# Fitting a helical minibinder to a charged protein surface

A surface rich in charged side chains is a difficult thing to bind. Water already solvates those groups well, so a binder has to replace that water with well-placed partners of its own. The site considered here, on a DNA-binding HxlR family transcriptional regulator from Methanococcus maripaludis, mixes glutamates, aspartates and lysines with small polar residues and a few hydrophobic ones.

Target sequence: MILKTISKKNVREILILLESTDELYFNEIQKELGVNSGTLDRLLRDLLEQKFVSKRVEEKDVNLPKNYYKITKIGSKALDIFKIEEELKQMQKEL

Starting minibinder, 65 residues: MSEREEEIARLERMLARRQQSYARLEKIRREEGGEYFDEEEARRRLSFIEEAMAETRRKLRELRS

Co-folded model of the target and the binder:
């Protein structure tokens, strides 16, 4: 399921965002990427299930908990697949 | 605020976030050593952040030109 998951729209952008920053909470990811909350929630659930990201719940205010997301080593390694894709595209242009 | 100005502001915010992450990871790398610190992982991530900042700066130059 790895290729199926990372091929979904916006997954690359989520992983790049989290690899190139510290952990971010849900609304920060939404704001930076402009993805609606329902779509982002589903994508983050998929990424959590596949262990591309991990979640930390801030319990300071039990009525307004914040879910913070950070990329894992698995998610970080999955970014290499996108680099290979870019290389293949460049090779196609040169033929 | 125009769409162009909004995109510039977003990219500047993103650049600042990436600069902060780079500085924090570099500080950890300098100040922490030992058997639990993964130097290769840190170098890989620092390189990734540098590439991301370069791309963000490139986009900003295009929008400001």
């Amino acid at each position: 399921m790895i290729l199926k998951t990372i091929s979904k729209k916006n997954v690359r952008e989520i992983l790049i965002l989290l690899e190139s920053t510290d952990e971010l909470y849900f609304n920060e990811i939404q704001k930076e990427l402009g993805v609606n909350s329902g779509t982002l929630d589903r994508l983050l659930r998929d990424l959590l299930e596949q262990k591309f990201v991990s979640k930390r719940v801030e319990e300071k205010d039990v009525n307004l908990p914040k879910n913070y997301y950070k990329i894992t080593k698995i998610g970080s390694k999955a970014l290499d697949i996108f680099k290979i894709e870019e290389e293949l595209k460049q090779m196609q242009k040169e033929l | 605020m125009s769409e162009r100005e909004e995109e510039i502001a977003r990219l500047e915010r993103m650049l600042a976030r990436r600069q902060q992450s780079y500085a924090r990871l570099e500080k950890i790398r300098r100040e922490e050593g030992g058997e639990y610190f993964d130097e290769e992982e840190a170098r890989r991530r620092l390189s990734f952040i540098e590439e991301a900042m370069a791309e963000t700066r490139r986009k900003l130059r295009e929008l400001r030109s």

All structures and binding outcomes here come from computation, not from measurement. Each candidate is made from the best design so far, called the parent sequence, and compared with it. Residues belong to the binder unless identified as the target's.

## The helix 1 side of the interface

Arg10 only grazes the target's Glu32. What happens with the substitution Arg10 to Phe?

Result: The candidate scores far below the parent sequence and cannot be placed on the target with confidence. Losing a positive charge near an acidic side chain may be the cause, but there are no reliable new contacts to inspect.

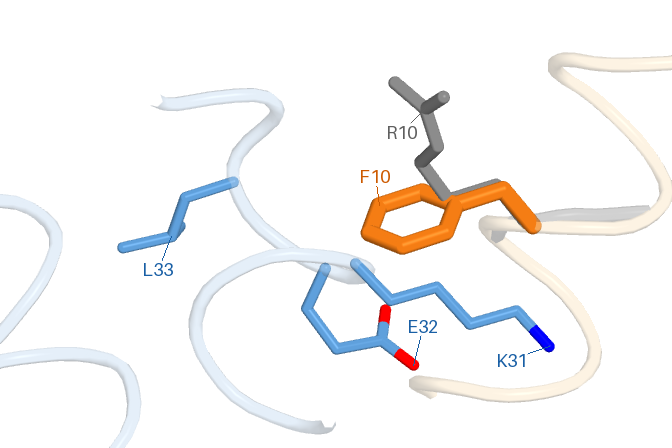
Arg10 to Phe laid onto the parent's pose, with the old side chain in gray, the new one in orange and the target's Lys31, Glu32 and Leu33 in blue. In every panel, a dashed line is a polar contact in that particular model; the text counts only contacts that most of the models share.

Gln20 has no stable contact with the target. What does Gln20 to Arg do?

Result: Predicted affinity is about the same, and the parent sequence stays. The arginine finds no lasting partner either.

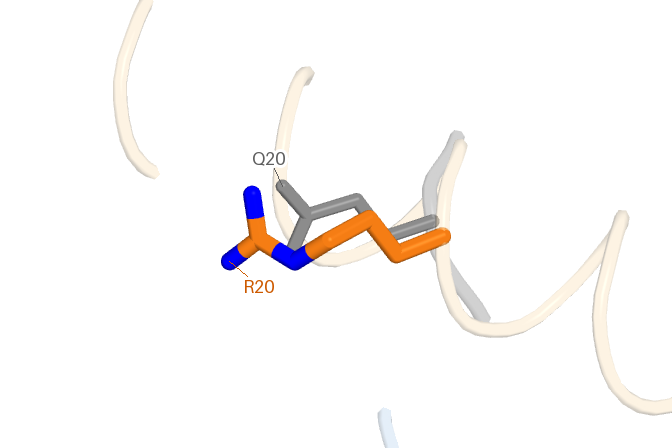
Gln20 to Arg, with no target residue close enough to draw.

Neither Leu25 on helix 1 nor Lys59 on helix 2 touches the target consistently. How does Leu25 to Lys fare together with Lys59 to Arg?

Result: Predicted affinity is higher, and both substitutions enter the parent sequence. Lys25 forms a salt bridge with the target's Asp22, while Arg59 has no steady partner. Elsewhere, Arg10 settles against the target's Glu32, and Arg44 loses its salt bridge to the target's Glu19 while coming to rest on Asp80. The new bridge from Lys25 is a plausible source of the gain, though the two substitutions are not tested separately.

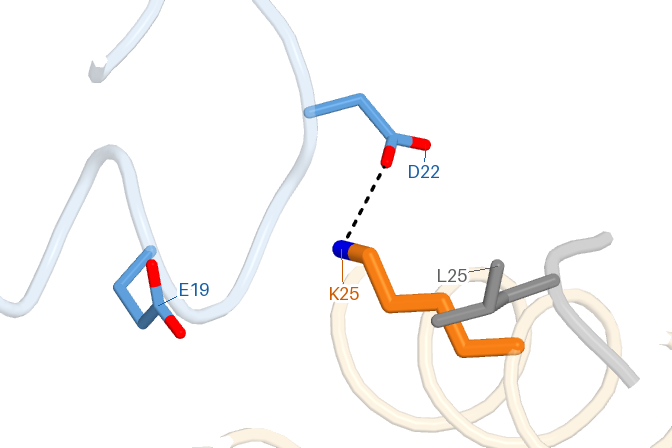
Leu25 to Lys beside the target's Glu19 and Asp22.

Arg18 lies against the target's Ser20 and hydrogen-bonds to it, while Lys25 pairs with the target's Asp22. What comes of combining Arg18 to His with Lys25 to Arg?

Result: This pair scores far below the parent sequence. No trustworthy bound arrangement emerges, so contacts cannot show which substitution is responsible.

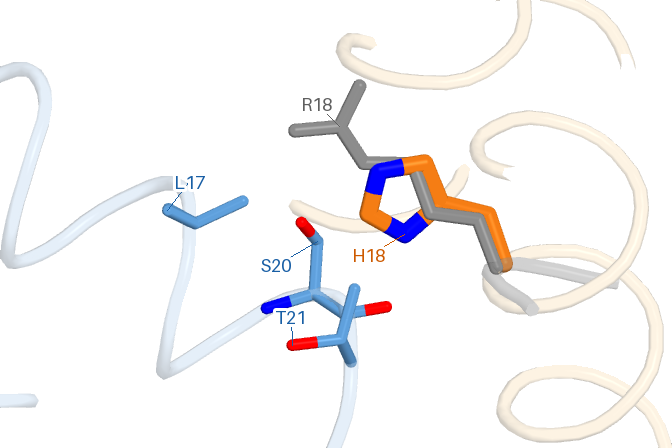
Arg18 to His laid onto the parent's pose, near the target's Leu17, Ser20 and Thr21.

Gln20 still lacks a regular partner now that Lys25 and Arg59 are present. How does Gln20 to Arg behave here?

Result: The candidate scores about level with the parent sequence and is not kept. A few contacts shift elsewhere, but Arg20 itself stays unengaged.

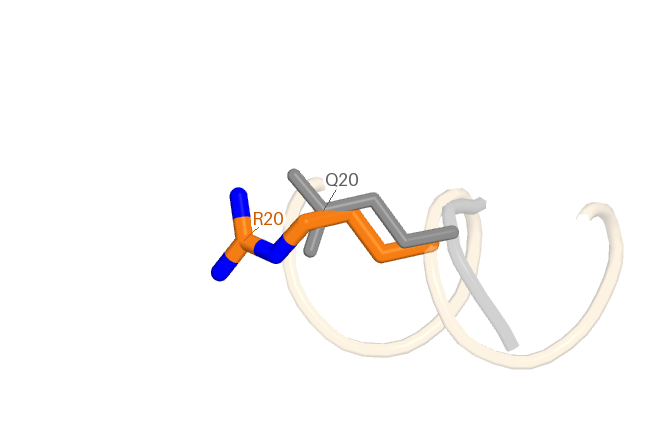
Gln20 to Arg, with no target residue within drawing range.

## Contacts across both helices

Lys25 bridges to the target's Asp22, and Phe48 on helix 2 rests against the target's Glu19, Leu79 and Lys83. What is the effect of Lys25 to Leu with Phe48 to Tyr?

Result: Predicted affinity is much lower. Leu25 makes no stable contact, while Tyr48 keeps the phenylalanine's neighbors and adds the target's Ile16. Met14 and Arg18 also lose some packing. The missing salt bridge probably contributes, but a cost from the tyrosine's added hydroxyl cannot be excluded.

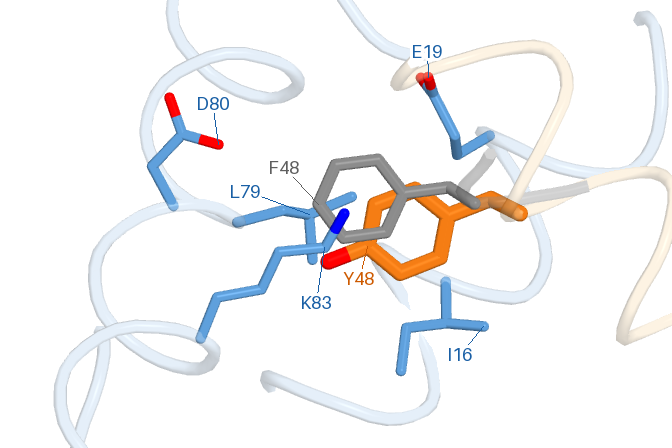
Phe48 to Tyr among the target's Ile16, Glu19, Leu79, Asp80 and Lys83.

In the current parent sequence, Arg10 lies along the target's Glu32 and forms a salt bridge with it. What does Arg10 to Phe do in this setting?

Result: It scores far below the parent sequence. Phe10 still touches the target's Glu32, but a neutral ring cannot pair with a carboxylate. Contact alone appears to be insufficient here.

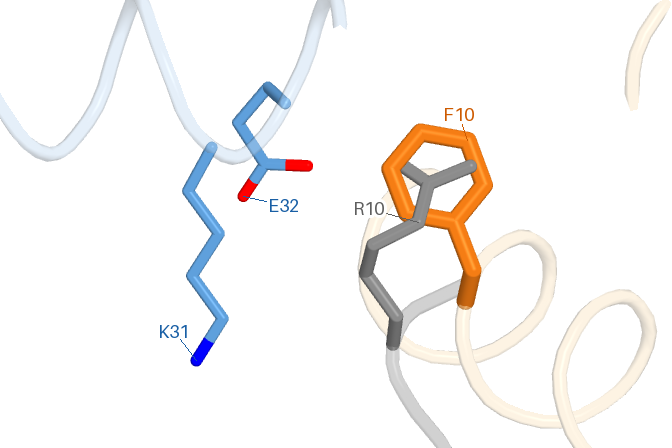
Arg10 to Phe next to the target's Lys31 and Glu32.

Arg18 both packs against and hydrogen-bonds to the target's Ser20. How does Arg18 to His fare on its own?

Result: Predicted affinity is lower. His18 keeps the packing without the hydrogen bond. The shorter, mostly neutral histidine seems to reproduce only part of what arginine offers.

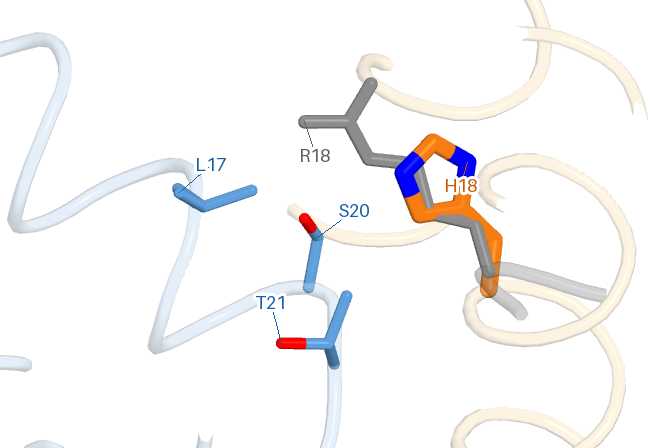
Arg18 to His with the target's Leu17, Ser20 and Thr21.

Next door, Arg17 forms a salt bridge with the target's Glu28. What follows from Arg17 to Ile?

Result: The candidate falls far below the parent sequence. Ile17 leans on the target's Thr21, and the salt bridge is gone. A small nonpolar contact is apparently a poor exchange for that charge pair.

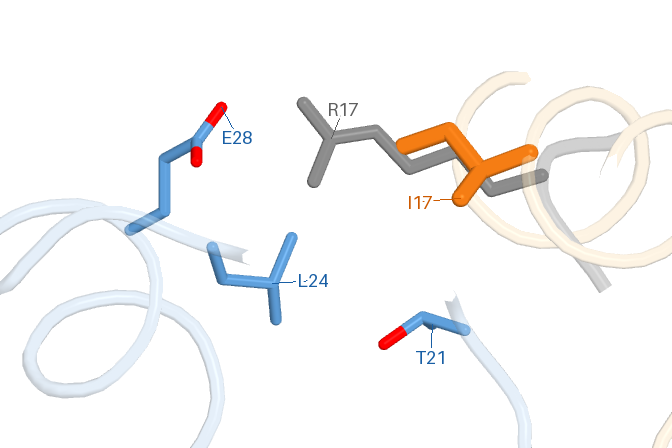
Arg17 to Ile near the target's Thr21, Leu24 and Glu28.

On helix 2, Arg45 bridges to the target's Glu19 and meets the target's Ser76 through packing and a hydrogen bond. What about Arg45 to Met?

Result: Much lower predicted affinity follows. Met45 merely brushes the target's Glu19. Methionine is long and flexible like arginine, but it has no charge or side-chain hydrogen-bond donor, which likely explains the loss.

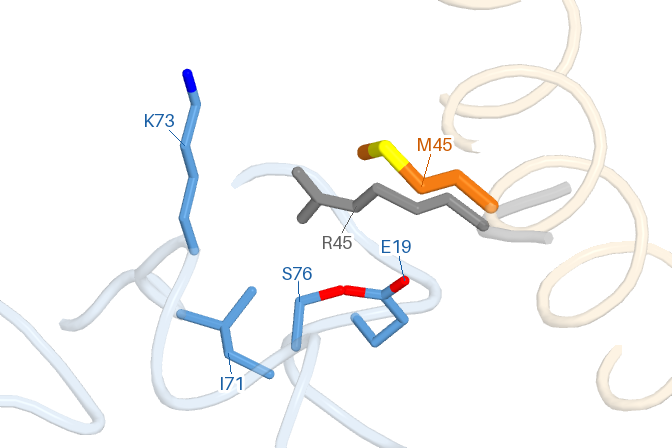
Arg45 to Met with the target's Glu19, Ile71, Lys73 and Ser76.

The ring of Phe48 contacts the target's Glu19, Leu79 and Lys83. How does the design respond to Phe48 to Ile?

Result: The candidate scores above the parent sequence and replaces it. Ile48 keeps contact with the target's Glu19 and Leu79 but not Lys83, and the binder's Lys25 gains a hydrogen bond to the backbone of that same Glu19. A compact, branched side chain may let the helices sit more comfortably, even though it touches less of the target.

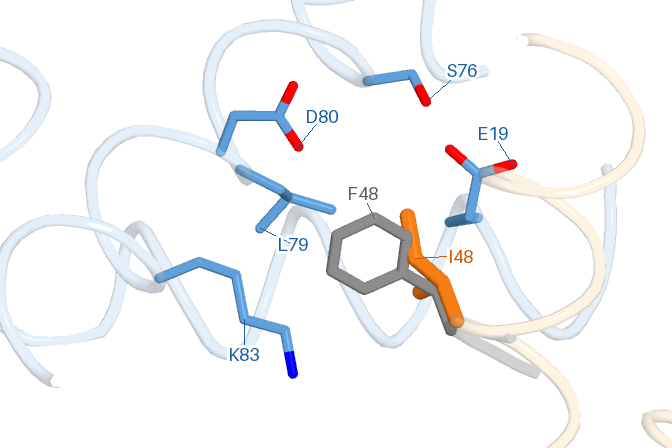
Phe48 to Ile amid the target's Glu19, Ser76, Leu79, Asp80 and Lys83.

With Ile48 in place, Arg18 retains its packing and hydrogen bond to the target's Ser20. What does Arg18 to His do now?

Result: Predicted affinity is far lower. This time His18 keeps the hydrogen bond and loses the packing, while Arg10 loses its salt bridge to the target's Glu32. A hydrogen bond alone therefore seems unable to account for the preference for arginine, whose reach or charge may also matter.

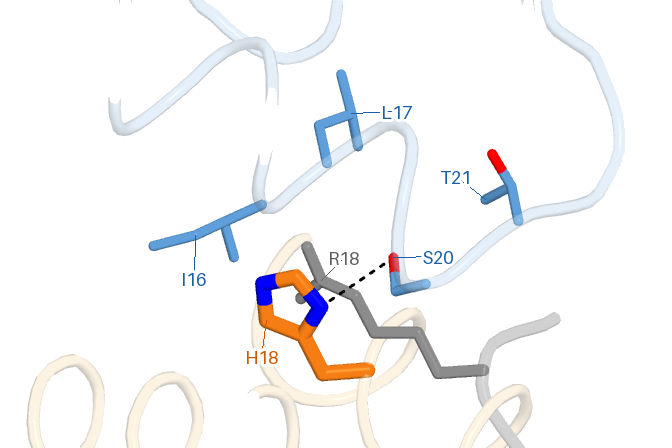
Arg18 to His beside the target's Ile16, Leu17, Ser20 and Thr21.

Arg44 hydrogen-bonds to the target's Ser76 and bridges to its Asp80, although the target's like-charged Lys77 is close. Ile48 rests on the target's Glu19 and Leu79. What happens when Arg44 to Glu accompanies Ile48 to Arg?

Result: The combination scores far below the parent sequence. New salt bridges do form, from Glu44 to the target's Lys83 and from Arg48 to the target's Glu19. However, positions 44 and 45 both let go of the target's Ser76, the bridge to its Asp80 disappears, and Glu51 loses its pairing with the target's Lys83. The new pairs may be worth less than the network they displace, though neither substitution can be blamed alone.

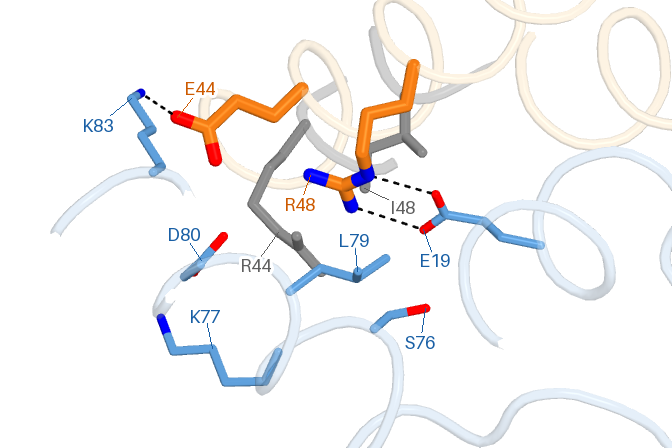
Ile48 to Arg and Arg44 to Glu, with the target's Glu19, Ser76, Lys77, Leu79, Asp80 and Lys83.

## Facing the target from Leu17 to Glu32

Arg10 still packs against the target's Glu32 and pairs with its charge. How does Arg10 to Phe fare alongside Ile48?

Result: Predicted affinity is again much lower. Phe10 lies against the target's Lys31 and Glu32, and the binder's Arg18 and Arg59 now bridge to that glutamate. These replacement bridges do not rescue the candidate, suggesting that it matters which position supplies the charge.

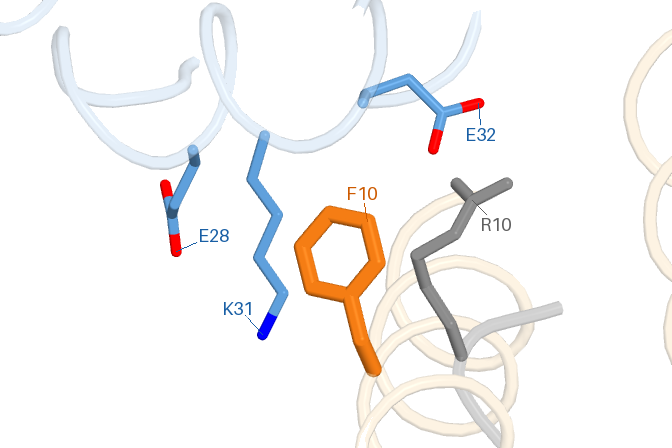
Arg10 to Phe near the target's Glu28, Lys31 and Glu32.

Ser21 sits against the target's Thr21. What is the effect of Ser21 to Gly?

Result: This candidate lands far below the parent sequence. Gly21 only skims the target's Ser20, and both Arg10 and Met14 lose contacts, although helix 2 gains some. Glycine removes the side chain and tends to destabilize helices, so it may disturb how helix 1 is seated.

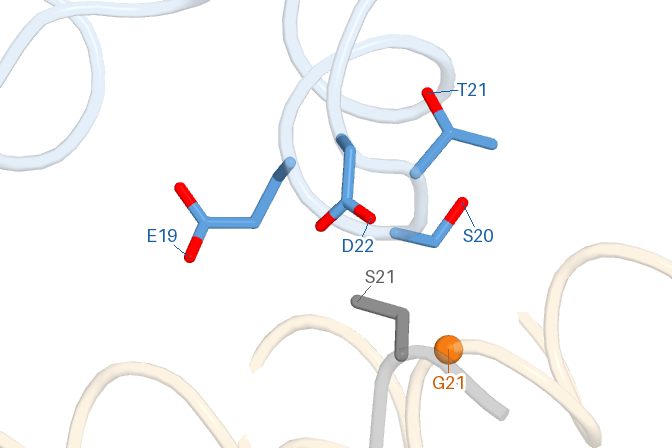
Ser21 to Gly opposite the target's Glu19, Ser20, Thr21 and Asp22.

Its neighbor Gln20 has no persistent target contact in this parent sequence either. Does Gln20 to Arg make a difference with Ile48 present?

Result: Predicted affinity is essentially unchanged, and Gln20 stays. Arg20 remains unpaired, which suggests that extra positive charge does little without a partner in reach.

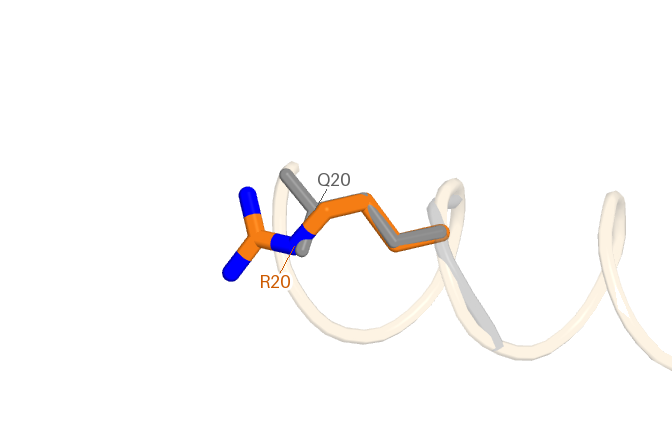
Gln20 to Arg, with no target residue near enough to appear.

Ile49 on helix 2 rests against the target's Ser20. What does Ile49 to Val do?

Result: The two designs score about the same, and the parent sequence keeps Ile49. Val49 makes the same contact, and Lys25 picks up a salt bridge to the target's Glu19. The extra carbon of isoleucine appears dispensable.

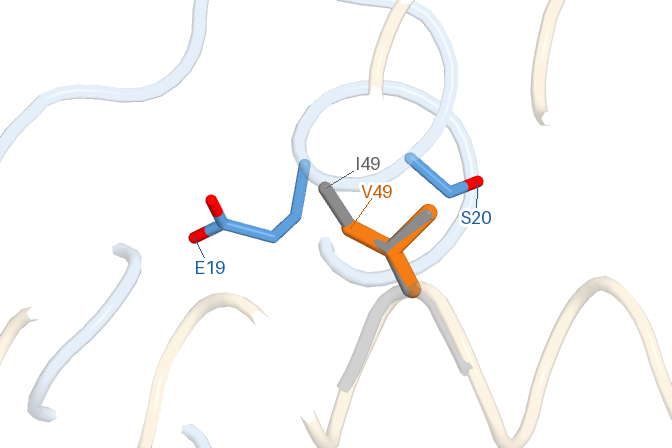
Ile49 to Val beside the target's Glu19 and Ser20.

Met14 packs against the target's Leu17, Thr21 and Glu32. How does Met14 to Leu compare?

Result: Predicted affinity is higher, and Leu14 is carried forward. It makes only glancing contact with the same target residues, so the contacts do not explain the gain. One possibility is that leucine, being less flexible, gives up less freedom on binding.

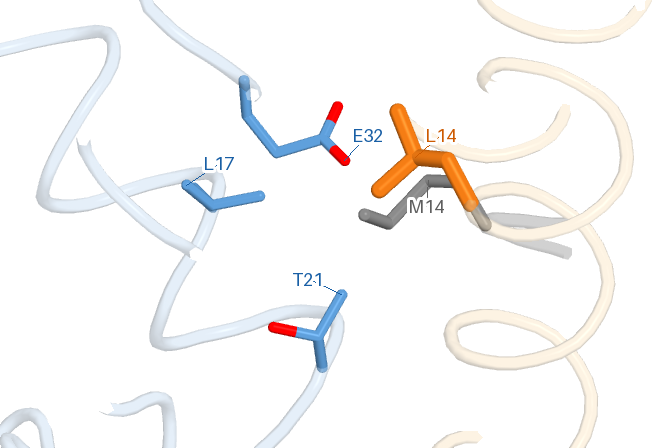
Met14 to Leu with the target's Leu17, Thr21 and Glu32.

## The whole interface

The best design carries Met14 to Leu, Leu25 to Lys, Phe48 to Ile and Lys59 to Arg. Its predicted affinity is far higher than that of the starting design, and its interface is modelled with confidence.

Final sequence: MSEREEEIARLERLLARRQQSYARKEKIRREEGGEYFDEEEARRRLSIIEEAMAETRRRLRELRS

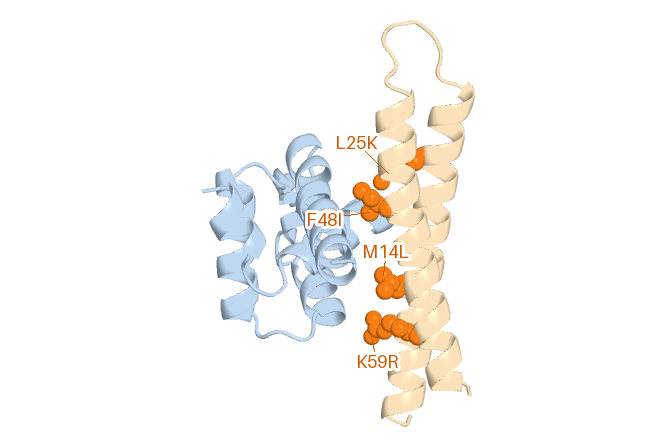
The final complex, with the target in pale blue, the binder in pale orange and the side chains that differ from the start as orange spheres.

Above all, the predictions favor long, positive side chains placed opposite the target's acids. Arg10, Arg17 and Arg45 pair with the target's Glu32, Glu28 and Glu19 respectively, and the hydrophobic replacement tried at each lowers predicted affinity sharply. Arg24 and Lys25 meet the target's Asp22, Arg44 engages its Ser76 and Asp80, and Glu51 pairs with its Lys83, though no candidate tests any of these alone.

Beside the target's Ser20 and Thr21, the predictions prefer arginine to histidine at binder position 18 and serine to glycine at position 21. For packing, they favor compact aliphatic side chains: leucine at 14, isoleucine at 48, and either isoleucine or valine at 49.

The changes to avoid are those that trade an established charge pair for nonpolar contact, put glycine at position 21, or introduce Glu44 and Arg48 together. A charge with no partner, as at position 20, brings no predicted benefit.